Client: My target is NAD(P) transhydrogenase subunit beta, or a domain of it: MLIKIDETLAKQVCDELHIDETDEELATVTALLNGSQAIIDDSIELAIYPDIVDNPLYTRAIITLCQSLYYDRNLATGQPKAVILMVDHLNSICLAKEADTDGSK

My starting binder is this nanobody: QVQLVESGGGLVQPGGSLRLSCAASGFDFSFSGMTWVRQAPGKGPEWIAVIFGGGTQYRTDSTKGRFTISRDNAKNTLYLQMTSLKPEDTALYYCARIKLLRREIVYRGPGTQVTVSS

Here is the predicted structure of the unmutated complex.
Amino acid sequence: MLIKIDETLAKQVCDELHIDETDEELATVTALLNGSQAIIDDSIELAIYPDIVDNPLYTRAIITLCQSLYYDRNLATGQPKAVILMVDHLNSICLAKEADTDGSK
Amino acid sequence: QVQLVESGGGLVQPGGSLRLSCAASGFDFSFSGMTWVRQAPGKGPEWIAVIFGGGTQYRTDSTKGRFTISRDNAKNTLYLQMTSLKPEDTALYYCARIKLLRREIVYRGPGTQVTVSS
């Protein structure tokens, strides 16, 4: 089940970044959250184990990527290592679930 | 646009070594799980190994110990180091993104031929 990007999540990102919740900042963060979710969803095996979205690292990966993009739109300093490790961990869980069921999927 | 280009194949004698490379572009390589798959003439595809962005990997038993998967996220490149090559390793080797269903390899390269013969 995909997480819905909403104003509550955007406000959480603003609070963590210590930036004002102006209409402009909320719109910017919302756009970055939507982009970050698309990247994370493309990077993990959601169809194999859809319940992975309930793992706290799923939402944290989206937030962390969004926060990195807020200050560095092009990720000029490279991909955030914390997000890479979170995605790696989430995928390990998804593959373990595939191995426990039917490998024909 | 996703692009994967394999290189490093060729003709090699039994017992020899090769290092295959896969240059990736058009997606967030560092976040993507990557795999090597081979296909011998007249046979179905055989996955060899999987590696995730942070380095966690899984390998098939049939080539374990002889083939090593690795990646360089700074160069957007996936590698397969092959040693102690045998004639049965002759196949088209290609890289792919791990994506959703195992039997659907949506993004793969055209492959590089490895031929092991005397």
């Amino acid at each position: 089940m995909l997480i819905k990007i909403d104003e509550t999540l955007a406000k959480q990102v603003c609070d963590e970044l210590h930036i004002d919740e102006t209409d402009e900042e909320l719109a910017t963060v919302t756009a970055l959250l939507n982009g970050s979710q698309a990247i994370i969803d493309d990077s993990i095996e959601l169809a194999i184990y859809p319940d992975i979205v309930d793992n706290p690292l799923y939402t944290r990966a989206i937030i962390t990527l969004c926060q990195s993009l807020y200050y560095d739109r092009n990720l000029a300093t490279g991909q955030p290592k914390a997000v890479i490790l979170m995605v790696d961990h989430l995928n390990s869980i998804c593959l373990a679930k595939e191995a426990d069921t039917d490998g024909s999927k | 646009q996703v692009q994967l280009v394999e290189s490093g194949g060729g003709l090699v004698q039994p017992g020899g070594s090769l290092r295959l490379s896969c240059a990736a572009s058009g997606f967030d390589f560092s976040f993507s799980g990557m795999t090597w798959v081979r296909q011998a003439p007249g046979k179905g595809p055989e996955w060899i190994a999987v590696i995730f962005g942070g380095g966690t990997q899984y390998r098939t038993d049939s080539t374990k110990g002889r083939f090593t998967i690795s990646r360089d996220n700074a160069k957007n490149t996936l590698y397969l180091q092959m040693t102690s090559l045998k004639p049965e390793d002759t196949a088209l080797y290609y890289c792919a993104r791990i994506k959703l269903l195992r039997r659907e390899i949506v993004y793969r390269g055209p492959g590089t031929q490895v031929t092991v013969s005397s």

What is the site like?

Consultant: It is mostly helical. One stretch of the target carries I39, D42, S43, A47 and I48, with a loop at I44 and E45. Another runs from Q79, in a loop, into helical residues that mix nonpolar V83, I84, L85, V87 and L95 with polar D88, N91, S92 and E98. Numbering is sequential along each chain and follows no antibody scheme. All structures and binding effects here are computed predictions, not measurements. Each mutant is compared with its parent, the best design so far.

Client: Is it correct that I98V, in the binder's CDR3, is predicted to outperform the start?

Consultant: The start has no reliable pose, so I98 has no assignable contacts. Predicted performance is on par. The mutant cannot be placed reliably either, and the parent stays.

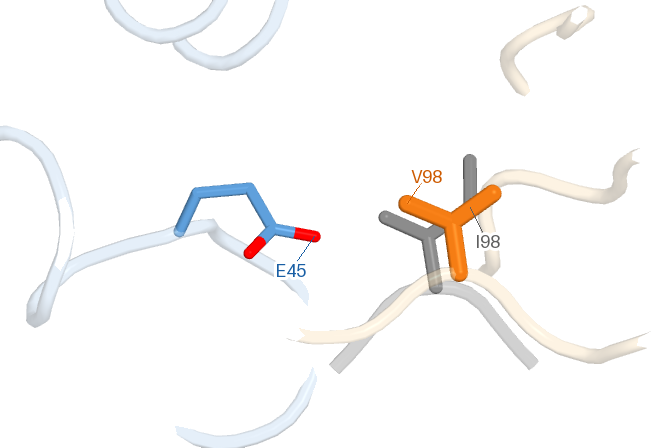
I98V near target E45, with the old side chain gray, the new one orange and target residues blue. In every panel, a dashed line is a polar contact in that particular model; the text counts only contacts that most of the models share.

Client: What consequence does F31I have in CDR1, where the contacts of F31 are likewise unknown?

Consultant: Predicted binding is about unchanged. With still no dependable pose, this says little about what the position prefers. F31 stays.

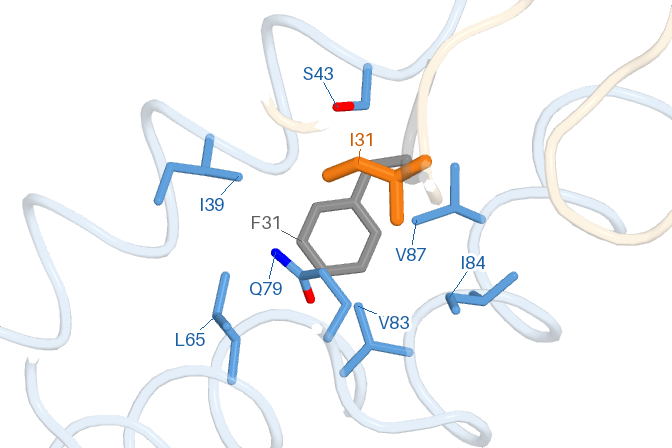
F31I among target residues including I39, S43, I84 and V87.

Client: Does G33I, at another CDR1 position without defined contacts, reduce predicted binding?

Consultant: No, it greatly increases it in the model. The binder now takes a defined pose, with I33 against target E45 and N91. A branched side chain probably fills space that glycine leaves empty, and may also stiffen the loop. This mutant becomes the parent.

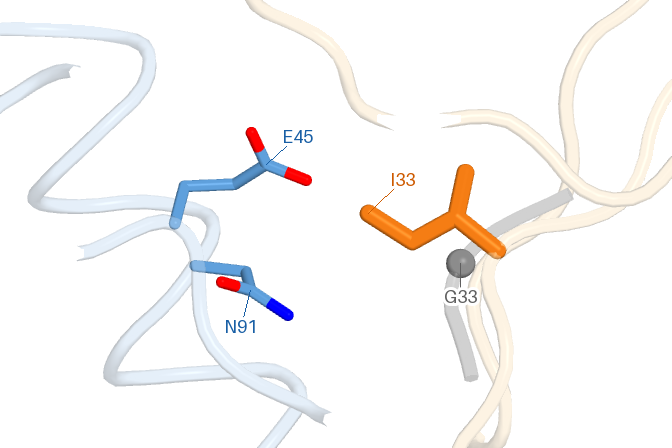
G33I beside target E45 and N91.

Client: Binder D28 hydrogen-bonds to target Q79, the G54 backbone in CDR2 bonds to target D88, and R97 in CDR3 forms a salt bridge with target D42 and bonds to its backbone. Do D28F, G54F and R97V together outperform the parent?

Consultant: No, they are predicted to underperform. F28 rests on target I39 and Q79, F54 adds target I84 and L85 while keeping its backbone bond, and binder S30 gains bonds to Q79. However, V97 loses D42, binder F31 leaves target S43 and V87, and I33 leaves target E45. The new rings may displace CDR1, but no substitution can be blamed alone. None is kept.

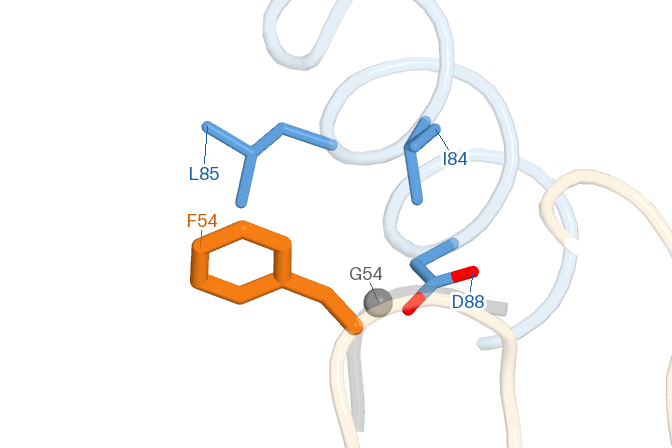
G54F beside target I84, L85 and D88.

Client: L100 in CDR3 lies against target E45 and L95, and its backbone bonds to E45. What does L100K do?

Consultant: Predicted binding becomes much weaker. K100 finds no stable partner, and binder L101 shifts from target I48 to L95. Although the target is acidic, this spot seems to need a nonpolar side chain against L95. Leucine stays.

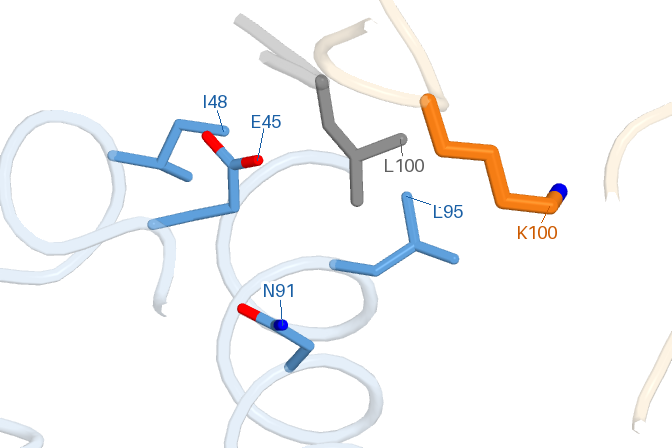
L100K with target E45, I48, N91 and L95.

Client: Its neighbor L101 touches target I48 and also bonds to E45 through its backbone. Does L101Y reduce predicted binding?

Consultant: No, computed binding increases. Y101 keeps those contacts and adds target A47, so the broad ring probably covers this nonpolar patch more fully. L101Y is carried forward.

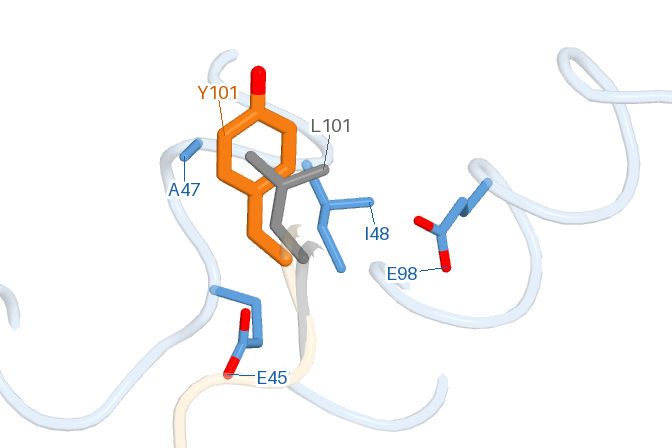
L101Y with target E45, A47, I48 and E98.

Client: Binder R97 still has its salt bridge and hydrogen bond with target D42. Does R97Q outperform the parent?

Consultant: No, predicted performance is on par. Q97 makes no lasting contact and binder K99 loses its bond to the target's I44 backbone, while the binder's T56 backbone gains one to target D88. The salt bridge appears dispensable, or its loss is offset. The parent stays.

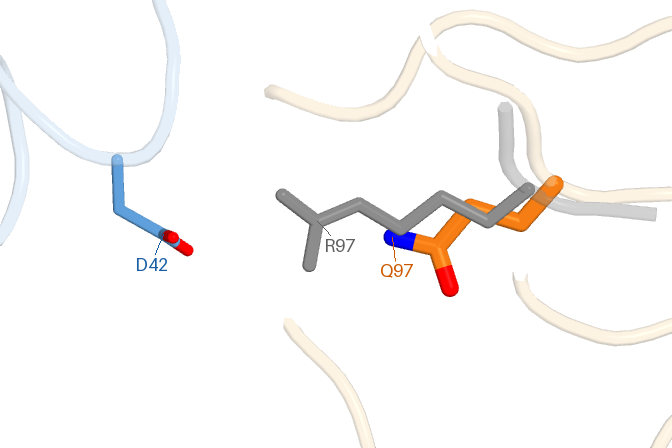
R97Q near target D42.

Client: What follows from combining G53L, T56K and Y101K? In CDR2, G53 only grazes target I84 and D88, and T56 grazes D88 and S92. Y101 covers target A47 and I48 and bonds to E45.

Consultant: Modelled binding becomes much weaker. L53 reaches target V87 and bonds to D88 through its backbone, K56 has no stable contact, and K101 keeps the tyrosine's partners. Elsewhere, binder S30, I33 and G55 lose target I84, E45 and D88, respectively. Crowding at 53 or charge on the nonpolar patch could be responsible, but the effects cannot be separated. All are dropped.

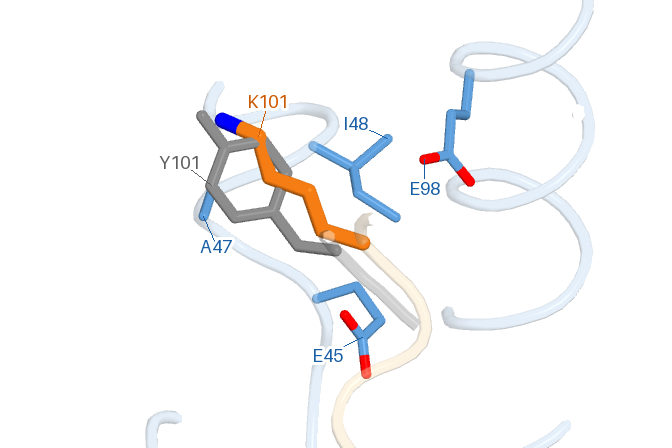
Y101K with target E45, A47, I48 and E98.

Client: Do F31L, F52L and R97K together reduce predicted binding? F31 contacts target I39, S43, Q79, V83, I84 and V87. F52, in CDR2, lies on target D88, N91 and S92, and R97 pairs with target D42.

Consultant: No, they increase it in the model. L31 retains S43, Q79, I84 and V87, L52 retains D88 and N91, and K97 only brushes D42. Binder D28 replaces S30 in packing against Q79, the T56 backbone bonds to D88, and K99 stops leaning on target E45. Smaller side chains may let the loops settle better, though this mutant alone cannot assign credit. All three enter the parent.

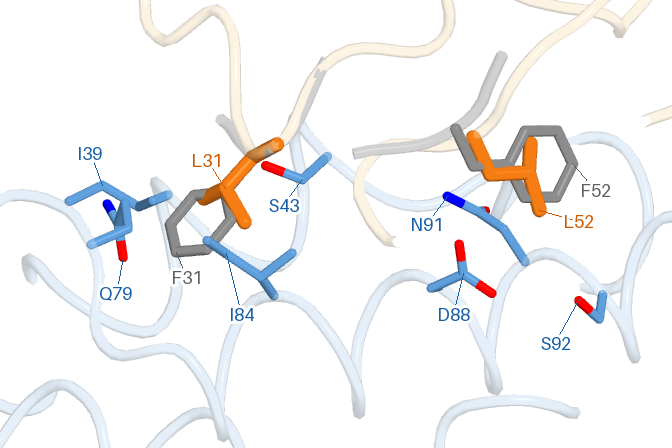
F31L and F52L with target residues including S43, Q79, I84, D88 and N91.

Client: Y58 in CDR2 leans on target L95. Is Y58V expected to outperform this parent?

Consultant: No, it is predicted to be about level. Valine hardly reaches L95, which suggests that the ring's contact contributes little. Y58 stays.

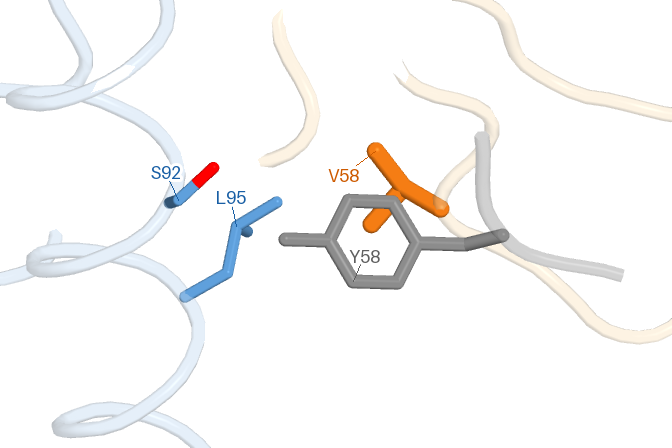
Y58V beside target S92 and L95.

Client: Binder L100 now touches target L95, with its backbone bonded to E45. What consequence does L100R have?

Consultant: Predicted binding becomes far weaker. R100 keeps the backbone bond but trades L95 for target A47, while binder Y101 loses both A47 and its own bond to E45. As with lysine, a long charged side chain seems to abandon L95 and disturb its neighbor. Leucine is retained.

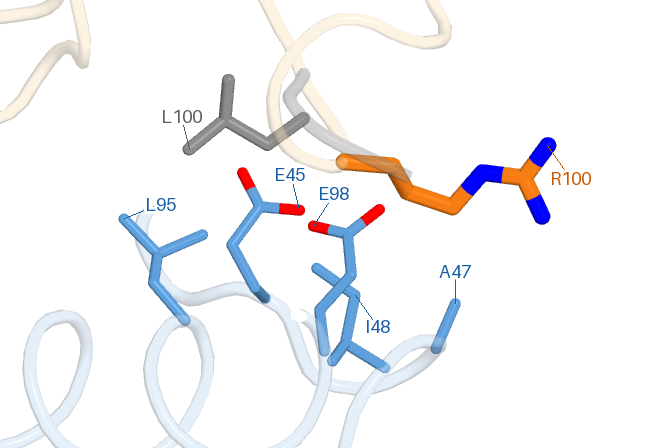
L100R with target E45, A47, I48, L95 and E98.

Client: D28 in CDR1 both packs against target Q79 and hydrogen-bonds to it. Does D28S reduce predicted binding?

Consultant: Yes, computed binding falls. S28 keeps the bond without the packing, binder S30 moves against Q79, and L52 loses target N91. Serine may be too short to do both jobs, and it also lacks the charge. D28 stays.

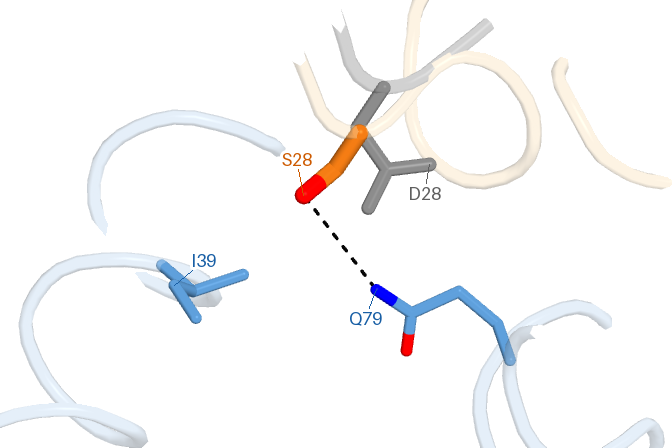
D28S near target I39 and Q79.

Client: Binder S30 sits against target I84. Does S30G outperform the parent?

Consultant: No, it is predicted to underperform. Glycine scarcely meets I84, and binder L31 loses target S43. Even this small side chain probably helps seat CDR1, whereas glycine makes the loop more flexible. S30 stays.

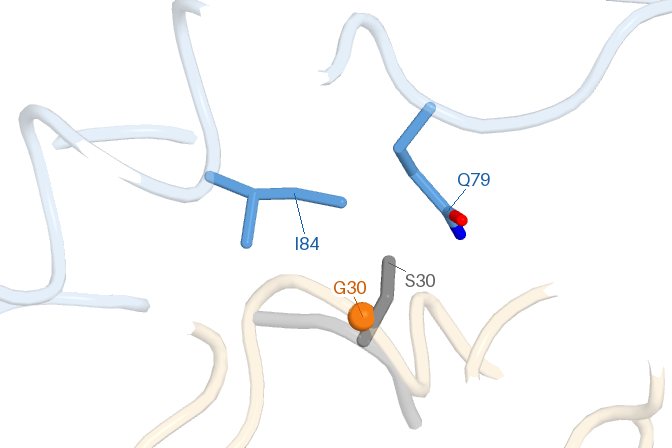
S30G beside target Q79 and I84.

Client: K99 in CDR3 hydrogen-bonds to the backbone of target I44. What effect does K99R have?

Consultant: Essentially none on predicted binding. R99 switches to target D42, making a salt bridge and bonding to its backbone. One polar attachment apparently replaces another of similar value, and the parent keeps K99.

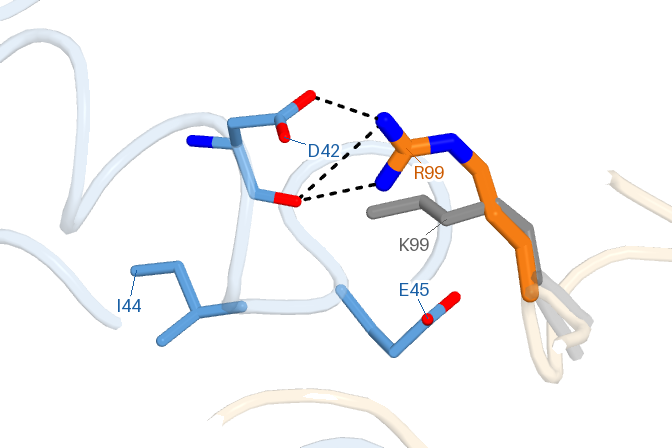
K99R with target D42, I44 and E45.

Client: Does D28T, replacing the aspartate that packs and bonds with target Q79, reduce predicted binding?

Consultant: Yes, modelled binding drops. T28 keeps the packing without the bond, binder L31 loses target S43, and the T56 backbone releases target D88. Serine and threonine each preserve only part of aspartate's interaction, so both parts may matter. D28 remains.

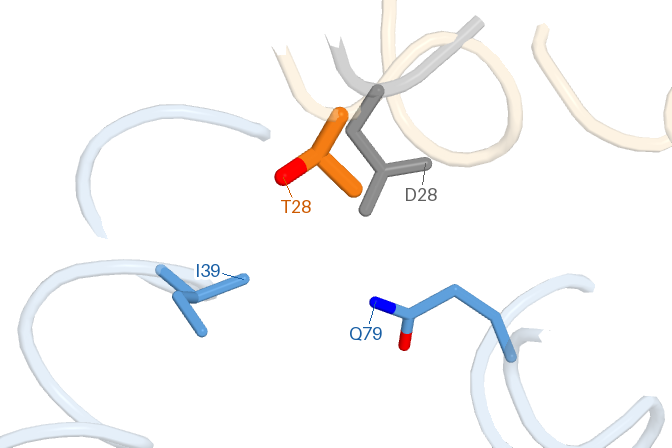
D28T near target I39 and Q79.

Client: Binder L31 touches target S43, Q79, I84 and V87. Does restoring phenylalanine alone, L31F, outperform the parent?

Consultant: No, it is predicted to underperform by a wide margin. F31 keeps those partners and adds target I39 and V83, so the contacts do not explain the loss. The rigid ring may fit with strain. Leucine stays, and this comparison suggests that F31L contributes to the earlier triple mutant's gain.

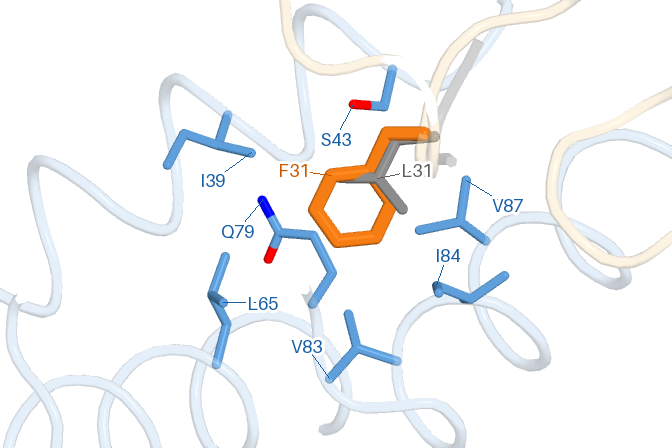
L31F among target residues including I39, S43, Q79, V83, I84 and V87.

Client: What happens with I33G, T56V and Y101L together? I33 rests on target E45, T56 bonds to target D88 through backbone and side chain, and Y101 covers target A47 and I48 while bonding to E45.

Consultant: Predicted binding becomes much weaker. G33 and L101 have no lasting contacts, and V56, lacking the hydroxyl, merely skims target D88 and S92. A backbone bond to D88 passes from binder G55 to G53, D28 shifts its packing from target Q79 to I39, and L31 loses target S43. Undoing two favorable substitutions is a likely cause, though the share of T56V is unknown. The parent stays.

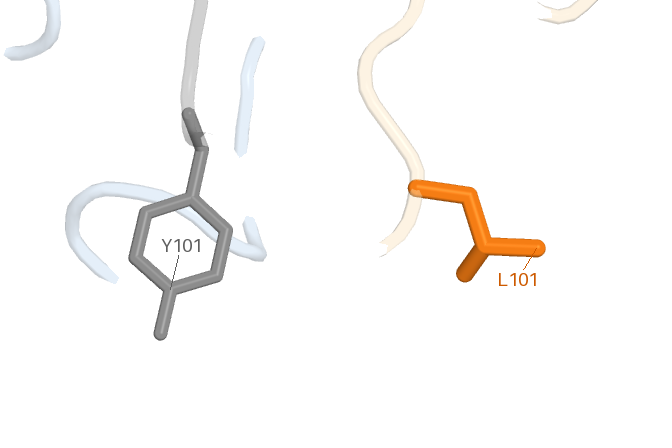
Y101L with the old binder laid onto the new pose, where no target residue is close enough to be drawn.

Client: Do L31F, T56Y and Y58Q together reduce predicted binding? In the parent, L31 meets target S43, Q79, I84 and V87, T56 bonds to target D88, and Y58 touches target L95.

Consultant: Yes, computed binding falls sharply. F31 again adds target I39 and V83. Y56 keeps the backbone bond but swaps the side-chain bond for contact with target S92, and Q58 still reaches L95. Binder G53 gains a backbone bond to D88, while Y101 loses target A47. L31F alone could account for a large loss, so the other substitutions are hard to judge. None is kept.

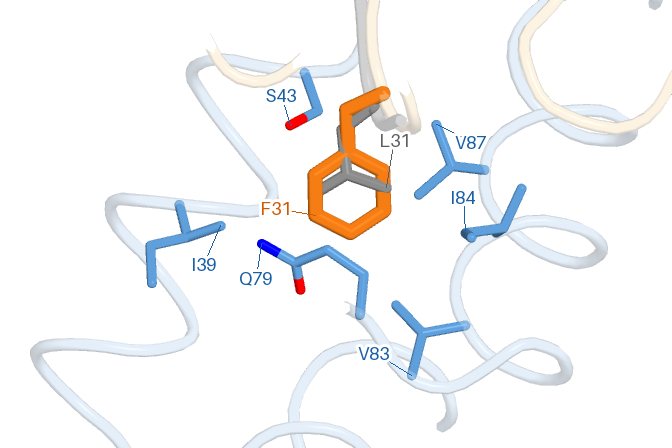
L31F with target I39, S43, Q79, V83, I84 and V87.

Client: Does combining L31H, T56N and K99I outperform the parent? L31 and T56 start with those same contacts, and K99 bonds to the target's I44 backbone.

Consultant: No, it is predicted to do far worse. No reliable pose emerges, so there are no contacts to interpret. A polar ring facing target I84 and V87 could be costly, as could losing lysine's hydrogen bond, but neither is isolated. The parent stays.

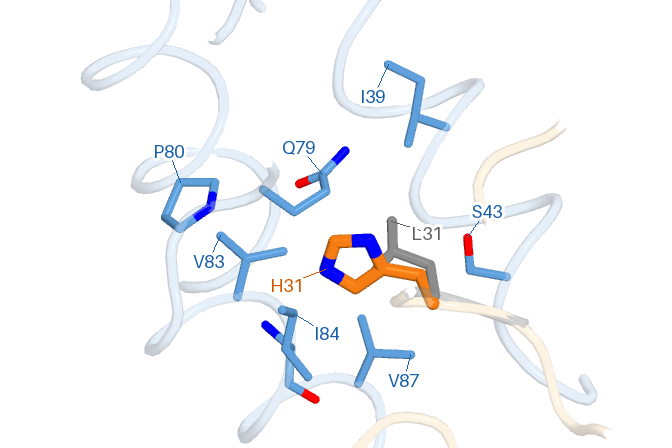
L31H with the mutant laid onto the parent's pose, near target residues including S43, Q79, I84 and V87.

Client: Which design is best overall?

Consultant: The one carrying F31L, G33I, F52L, R97K and L101Y. It has a confidently modelled interface and is predicted to bind far better than the start. Its sequence is: QVQLVESGGGLVQPGGSLRLSCAASGFDFSLSIMTWVRQAPGKGPEWIAVILGGGTQYRTDSTKGRFTISRDNAKNTLYLQMTSLKPEDTALYYCAKIKLYRREIVYRGPGTQVTVSS

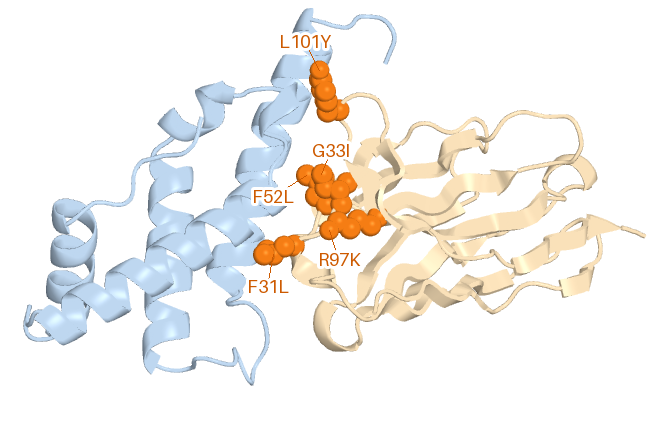
The whole final complex, with the target pale blue, the binder pale orange and side chains that differ from the start as orange spheres.

Client: What does this target want from a binder?

Consultant: The predictions favor well-fitted nonpolar side chains supported by hydrogen bonds. In CDR1, that means isoleucine at 33 against target E45, leucine at 31 against target I84 and V87, aspartate at 28 for target Q79, and serine at 30 beside I84. In CDR2, the favored design lays L52 on target D88 and N91, and engages D88 with the backbones of G54, G55 and T56 and the threonine hydroxyl, though no single substitution tests these. In CDR3, the predictions favor leucine at 100 for target L95 and tyrosine at 101 over target A47 and I48, both with backbone bonds to E45.

Binder positions 58, 97 and 99 tolerate the single substitutions tried. The predictions argue against positive charge at 100, phenylalanine at 31, glycine at 30 or 33, and serine or threonine at 28. Extra contacts or a new salt bridge do not by themselves improve predicted binding.